# A minibinder against a bacterial radical SAM domain protein

The binder covers a surface of short helices and loops, with aromatic, acidic and basic side chains close together. This surface belongs to a bacterial Elp3/MiaA/NifB-like radical SAM core domain-containing protein. All structures and outcomes here are a model's predictions about the interface, and none is a laboratory measurement.

Target: MSDMVRYSKVTAKNQREIVLLKGRPCVWGRCAFCDYTLDNGEDEAAMVEFNRNVLRQITGEFGVLEVINSGSVFELPTQTLAELREIVQDKGIKKLFFEVYWCYRERLSEIEDYFQIPIIFKNGVETFDDDFRNRVLKKGTVFSGPEEVAQYFKSICLMVGIQGQSKEMIDRDMEYLQKYFEYGCVNMYVNNTTKIKEDPQLAAWFREKYAYLEADPKIEVLWNNTDFGVGEVLS

Starting binder, 85 residues: VTFPTVNQAIALARSFGMTVDKDDEELNLVTPSGDWTARGWIFPNEDDPDLDNVVFLIKHVETGEKGKSRHTLDQLRARFAEITR

The site includes the target's loop residues Trp28, Arg30 and Val142, a helical stretch with Asp130, Asp131, Asn134 and Arg135, and another helical residue, Arg105. The binder meets them with strands and loops. Each variant is built on the running best, initially the starting design, and compared with it. Edited residues always belong to the binder.

## The strands and their flanking loops

Variant 1 is Arg39→Tyr/Val55→Met. Arg39, on strand 3, forms a salt bridge with target Asp131 and lies near target Arg135, while Val55, on strand 4, rests against target Val142. Predicted affinity falls sharply. The model cannot place this binder with confidence. Losing the charge pair or lengthening the side chain at 55 could each be responsible.

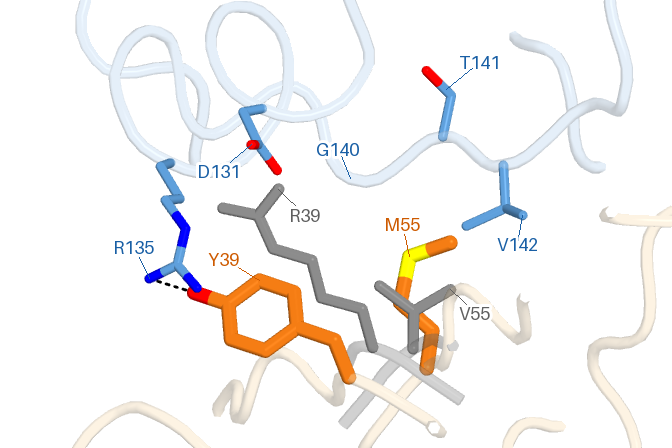
Arg39→Tyr/Val55→Met near target Asp131, Arg135 and Val142, with old side chains in gray, new ones in orange and target residues in blue. In every panel, a dashed line is a polar contact in that particular model; the discussion ignores those that don't recur across predictions.

Variant 2, Val55→Pro/Lys66→Arg, changes the same valine and a loop lysine that pairs with target Asp130 and leans on target Ser144. It is predicted to impair binding severely, and no reliable pose emerges. Arginine keeps the charge, whereas proline removes a backbone NH and can disrupt a strand. That makes proline the likelier cause, though it is not tested alone.

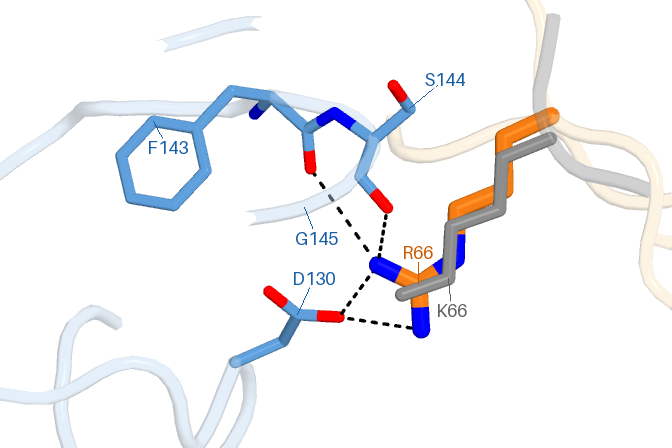
Lys66→Arg beside target Asp130, Phe143 and Ser144.

In variant 3, Glu46→His/Val55→Asn, the loop glutamate being replaced only grazes target Arg30, and the valine is again the one against target Val142. The pair is expected to hurt badly. Its placement is uncertain, but a polar amide plausibly suits that hydrophobic contact poorly. All three substitutions at 55 come with another edit, so the case for valine is suggestive.

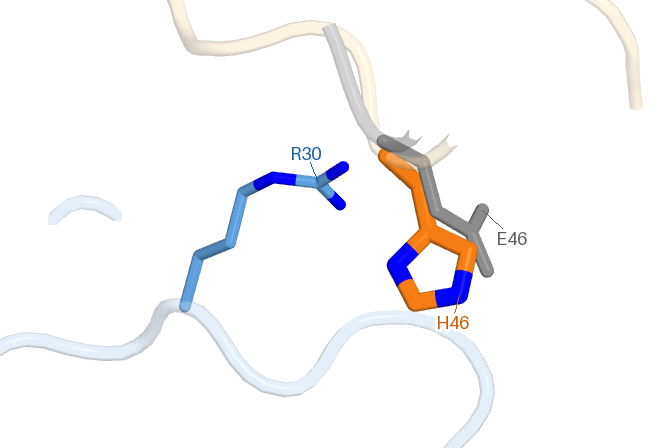
Glu46→His near target Arg30, overlaid on the starting design's pose.

Variant 4 combines Glu26→Asp/Gly67→Glu. Glu26, on strand 2, sits near the like charge of target Asp131, and the loop residue Gly67 brushes target Ser144. By the score, the variant is far inferior. With no dependable pose, contacts cannot explain why.

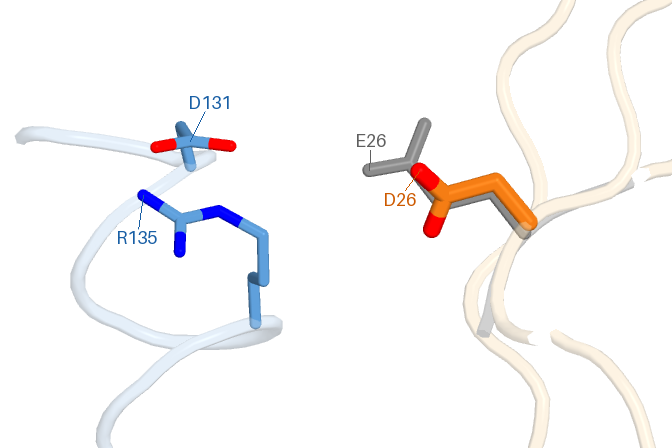
Glu26→Asp near target Asp131 and Arg135, overlaid on the starting design's pose.

## Strand 3 along the target's helix

Variant 5 is Trp41→Lys/His71→Asp. Trp41 lies across target Asp130, Asn134 and Arg135, and His71, in a loop, makes slight contact with target Arg105. Predicted affinity drops steeply, and the model finds no convincing arrangement. Lysine may be a poor substitute for a broad ring, especially beside an arginine, but the aspartate could also contribute.

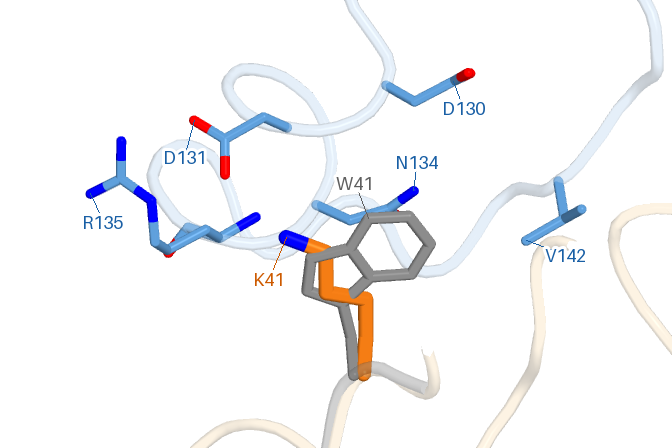
Trp41→Lys by target Asp130, Asn134 and Arg135, overlaid on the starting design's pose.

Variant 6 makes the single edit Trp41→Tyr at that same helical patch. This is predicted to impair binding. The pose is again unreliable, which suggests that an aromatic ring alone is not enough and that the larger indole matters.

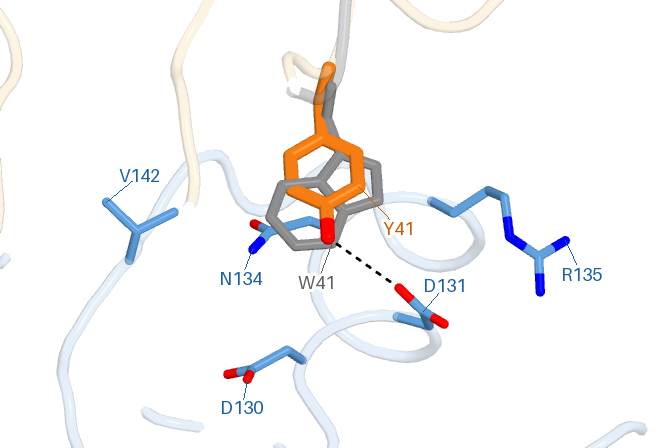
Trp41→Tyr beside target Asp130, Asp131, Asn134 and Arg135.

Variant 7, Arg39→Ser/Phe43→Glu, replaces the salt-bridge partner of target Asp131 and a strand 3 ring that lies against target Trp28 and Arg30. It is expected to hurt a great deal. No trustworthy placement results. A charge pair and an aromatic contact are given up together, so their shares cannot be separated.

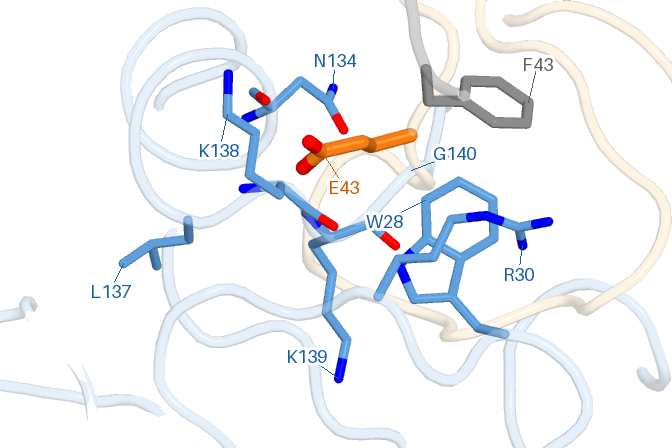
Phe43→Glu near target Trp28, Arg30 and Lys138, overlaid on the starting design's pose.

## Strand 4 and the loop after it

Variant 8 is Asn53→Leu, at a strand 4 position with no consistent target contact. Predicted affinity rises sharply. Leucine settles against target Trp28 and Arg30, probably because its nonpolar branch suits the indole and the aliphatic part of the arginine. Elsewhere, binder Phe3 reaches target Cys103 and binder Trp41 gains a hydrogen bond to target Asp131, although binder Phe43 stops packing against Arg30. This variant becomes the running best.

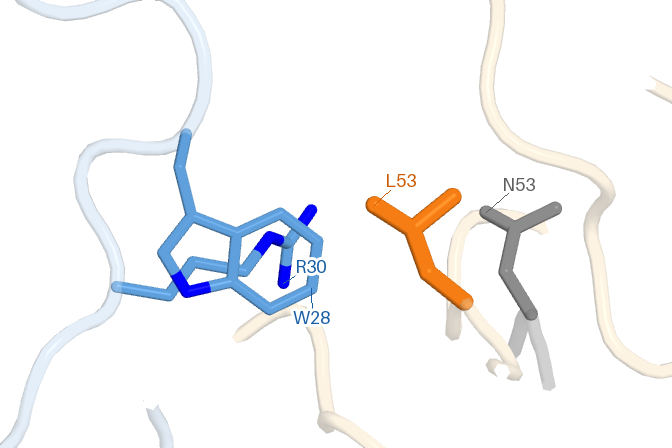
Asn53→Leu next to target Trp28 and Arg30.

Variant 9 is Phe3→Val/Lys66→Phe. Phe3, in the N-terminal loop, contacts target Trp28 and Cys103, while Lys66 holds its salt bridge to target Asp130. The result is far inferior by the score. Val3 hardly reaches Trp28, and binder Leu53 loses its contact with that ring too. Phe66 lies along target Val142, Phe143 and Ser144, but this apparently cannot offset the lost charge pair and the thinner packing around Trp28.

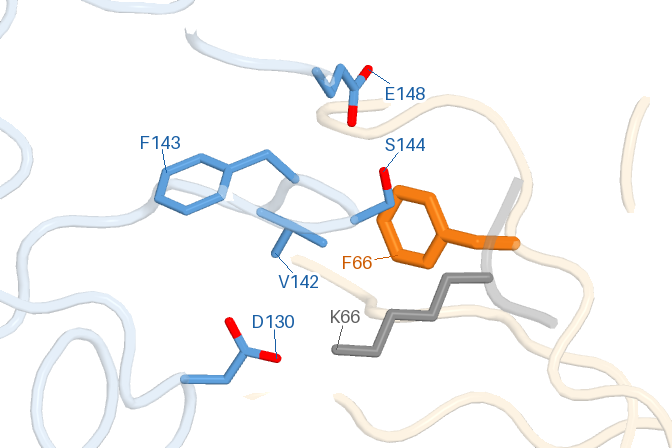
Lys66→Phe among target Asp130, Val142, Phe143 and Ser144.

In variant 10, Leu57→Phe/Gly67→Ala, the strand 4 leucine touches target Asp130 and Val142, and the glycine skims target Ser144 and Glu148. A large fall in predicted affinity follows. Phe57 keeps only Val142, and Ala67 makes no lasting contact. The salt bridge from binder Lys66 to Asp130 disappears, as does the hydrogen bond from binder Trp41 to target Asp131. The bulkier ring may displace its neighbours, though the two edits are not separated here.

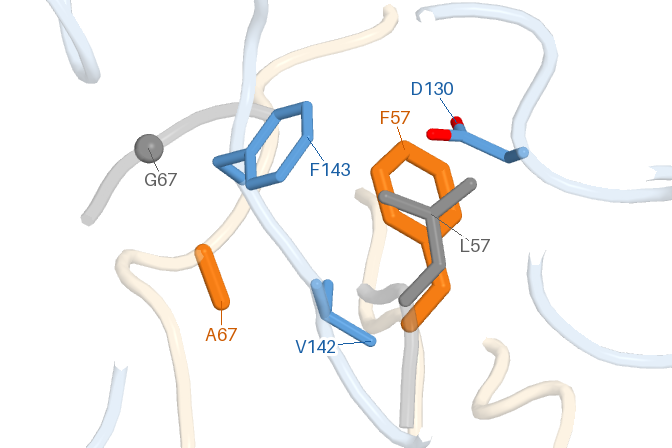
Leu57→Phe/Gly67→Ala near target Asp130, Val142 and Phe143.

Variant 11, Leu53→Gly, removes the side chain lying against target Trp28 and Arg30. The edit is expected to hurt. Glycine makes no steady contact, and the backbone hydrogen bonds from binder Phe43 and Pro44 to Arg30 are lost. Like asparagine, glycine leaves this patch uncovered, which supports the inference that leucine helps through nonpolar packing.

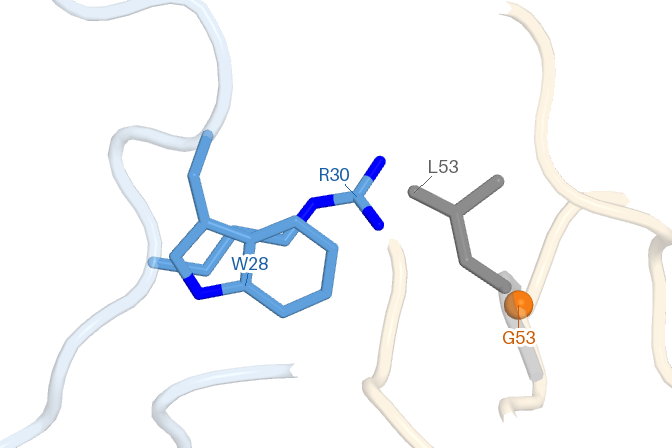
Leu53→Gly next to target Trp28 and Arg30.

## Strand 3 rings and the loop facing target Arg105

Variant 12 is Phe43→Tyr/Ser69→Gly. In the running best, Phe43 contacts target Trp28, Asn134, Lys138 and Gly140, with a backbone hydrogen bond to target Arg30. Ser69, in a loop, hydrogen-bonds to target Trp102, Arg105, Val142 and Glu148. Together the edits are predicted to improve binding. Tyr43 keeps most of the ring contacts, packs against Arg30 and adds a hydrogen bond to the backbone of Asn134. Gly69 retains only the backbone hydrogen bonds to Arg105 and Glu148. The new hydroxyl is a plausible source of the gain, but neither edit is isolated, and both are carried forward.

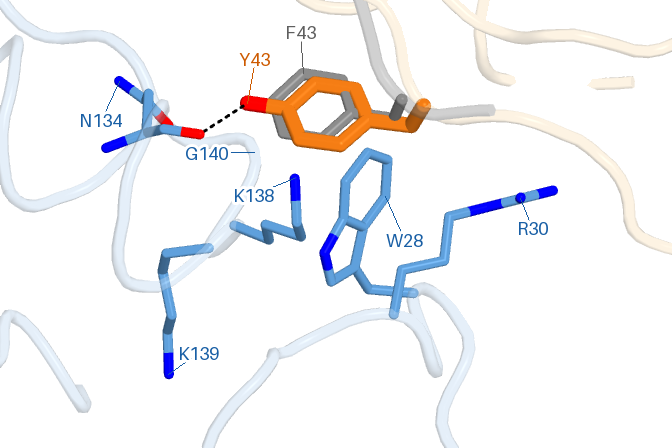
Phe43→Tyr among target Trp28, Arg30, Asn134, Lys138 and Gly140.

Variant 13 tries Trp41→Tyr on this new background, where the indole still spans target Asp130, Asn134 and Arg135. Predicted affinity falls. Tyrosine hydrogen-bonds to target Asp131 and stays against Asn134 and Arg135, but no longer covers Asp130. The added bond seems not to repay the smaller ring surface here.

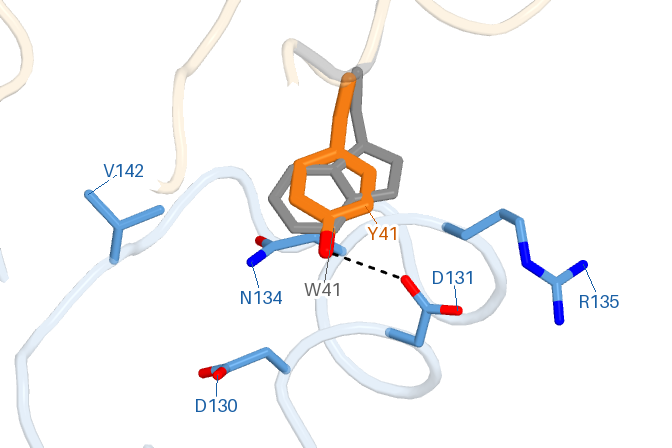
Trp41→Tyr against target Asp130, Asp131, Asn134 and Arg135.

Variant 14, Lys68→Pro/His71→Glu, changes two loop residues. Lys68 lies against target Glu148, and His71 only just meets target Arg105. This variant is superior by the score. Glu71 forms a salt bridge with Arg105, Pro68 keeps a faint contact with Glu148, and binder Tyr43 gains a further hydrogen bond to target Asn134. Charge pairing could explain the gain, as could a loop stiffened by proline. Both edits join the running best.

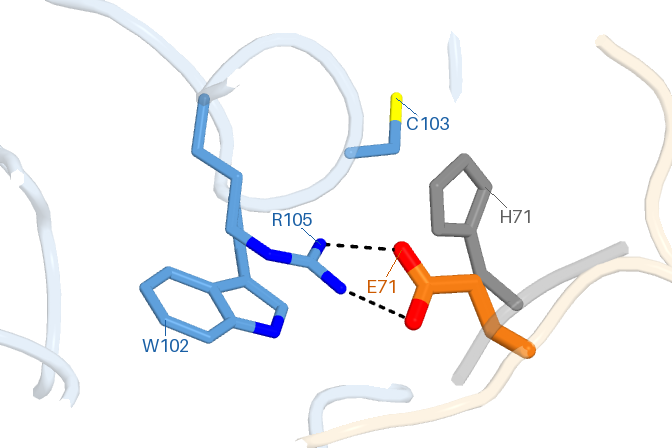
His71→Glu near target Trp102, Cys103 and Arg105.

## Around target Asp130 and Ser144

Variant 15 is Gly67→Ala alone, where glycine lightly touches target Ser144 and Glu148. Predicted affinity is essentially unchanged. Alanine only brushes target Phe143 and Ser144, so there appears to be room for a methyl group but little for it to do. The running best keeps glycine.

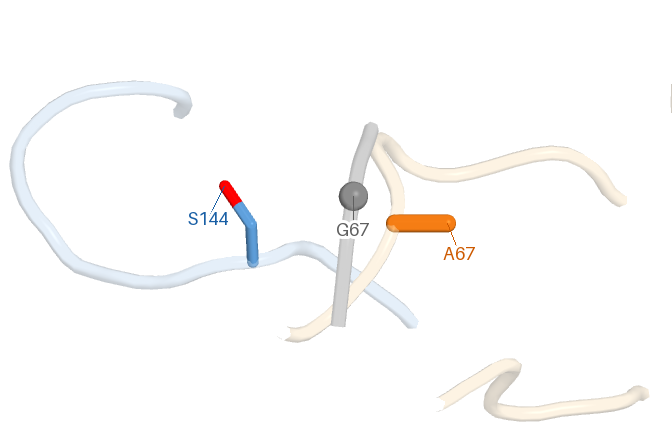
Gly67→Ala beside target Ser144.

Variant 16, Leu57→Thr/Gly67→Ala, pairs that loop edit with a change to the leucine resting on target Asp130. The combination is predicted to impair binding. Thr57 makes only glancing contact with Asp130 and target Val142, and binder Arg70 comes near the like charge of target Arg105. Because Ala67 alone is neutral on this background, threonine is the likely cause, perhaps being too short and polar to fill the space.

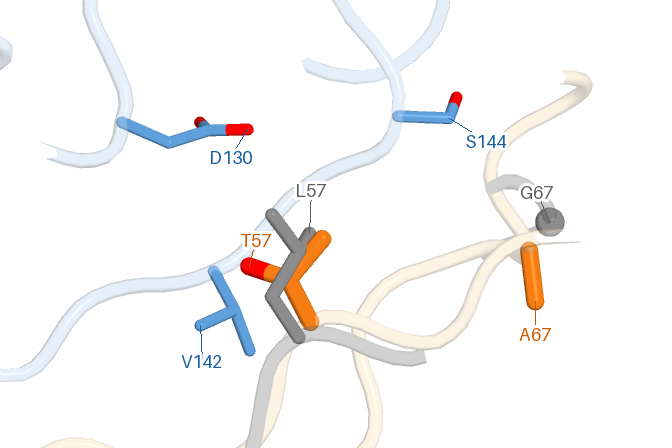
Leu57→Thr/Gly67→Ala near target Asp130, Val142 and Ser144.

Variant 17 is Trp41→Tyr/Leu57→Thr, replacing two residues that both lie against target Asp130. Predicted affinity falls a long way. Tyr41 hydrogen-bonds to target Asp131 but leaves Asp130, which Thr57 scarcely reaches. Binder Tyr43 also loses a hydrogen bond to target Asn134. Shrinking both side chains probably leaves this part of the helix poorly covered.

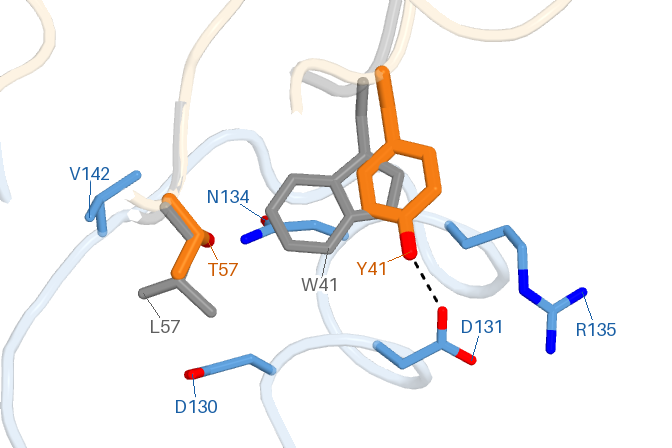
Trp41→Tyr/Leu57→Thr around target Asp130, Asn134, Arg135 and Val142.

Variant 18 is Arg39→Lys/Trp41→Tyr. Arg39 pairs with target Asp131 close to target Arg135, and Trp41 covers the adjoining helix surface. By the score, it is about level with the running best. Lys39 preserves the salt bridge, and Tyr41 both touches and hydrogen-bonds to Asp131. Binder Glu25 and Glu26 gain salt bridges to Arg135, which may offset the smaller ring, although lysine is not tested alone. Neither edit is carried forward.

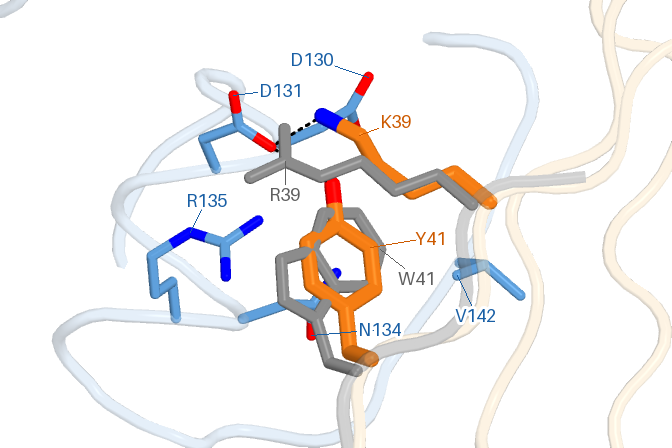
Arg39→Lys/Trp41→Tyr beside target Asp130, Asp131, Asn134 and Arg135.

## The whole interface

The overall best is variant 14, which carries Phe43→Tyr/Asn53→Leu/Lys68→Pro/Ser69→Gly/His71→Glu. Its predicted binding is far better than the start's, and its interface is modelled with confidence.

Final binder: VTFPTVNQAIALARSFGMTVDKDDEELNLVTPSGDWTARGWIYPNEDDPDLDLVVFLIKHVETGEKGPGRETLDQLRARFAEITR

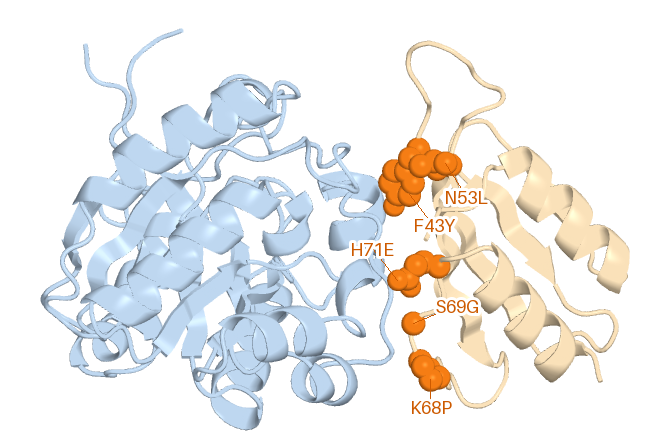
The final complex, with the target in pale blue, the binder in pale orange and side chains that differ from the start as orange spheres.

The predictions favor nonpolar and aromatic cover around target Trp28 and Arg30, supplied by binder Phe3, Tyr43, Leu53 and Val55. Leucine at 53 has the clearest support, since it is predicted to beat both asparagine and glycine in single edits. Tyr43 also offers a hydroxyl to target Asn134, and Val55 reaches target Gly140 and Val142. Along the target's helix, the predictions favor a broad tryptophan at binder position 41 and a medium-sized aliphatic residue, leucine, at 57.

Complementary charges surround this packing: binder Arg39 meets target Asp131, binder Lys66 meets target Asp130, and binder Glu71 meets target Arg105. Binder Gly69, beside Pro68, bonds to target Arg105 and Glu148 through its backbone, and position 67 tolerates glycine or alanine.

The predictions argue against leaving position 53 without a nonpolar side chain, and against shrinking Trp41, since tyrosine breaks even only in the variant with Lys39. On evidence from paired edits, they also discourage replacing Val55, putting threonine or phenylalanine at 57, giving up the rings at 3 and 43, and removing the positive charges at 39 and 66.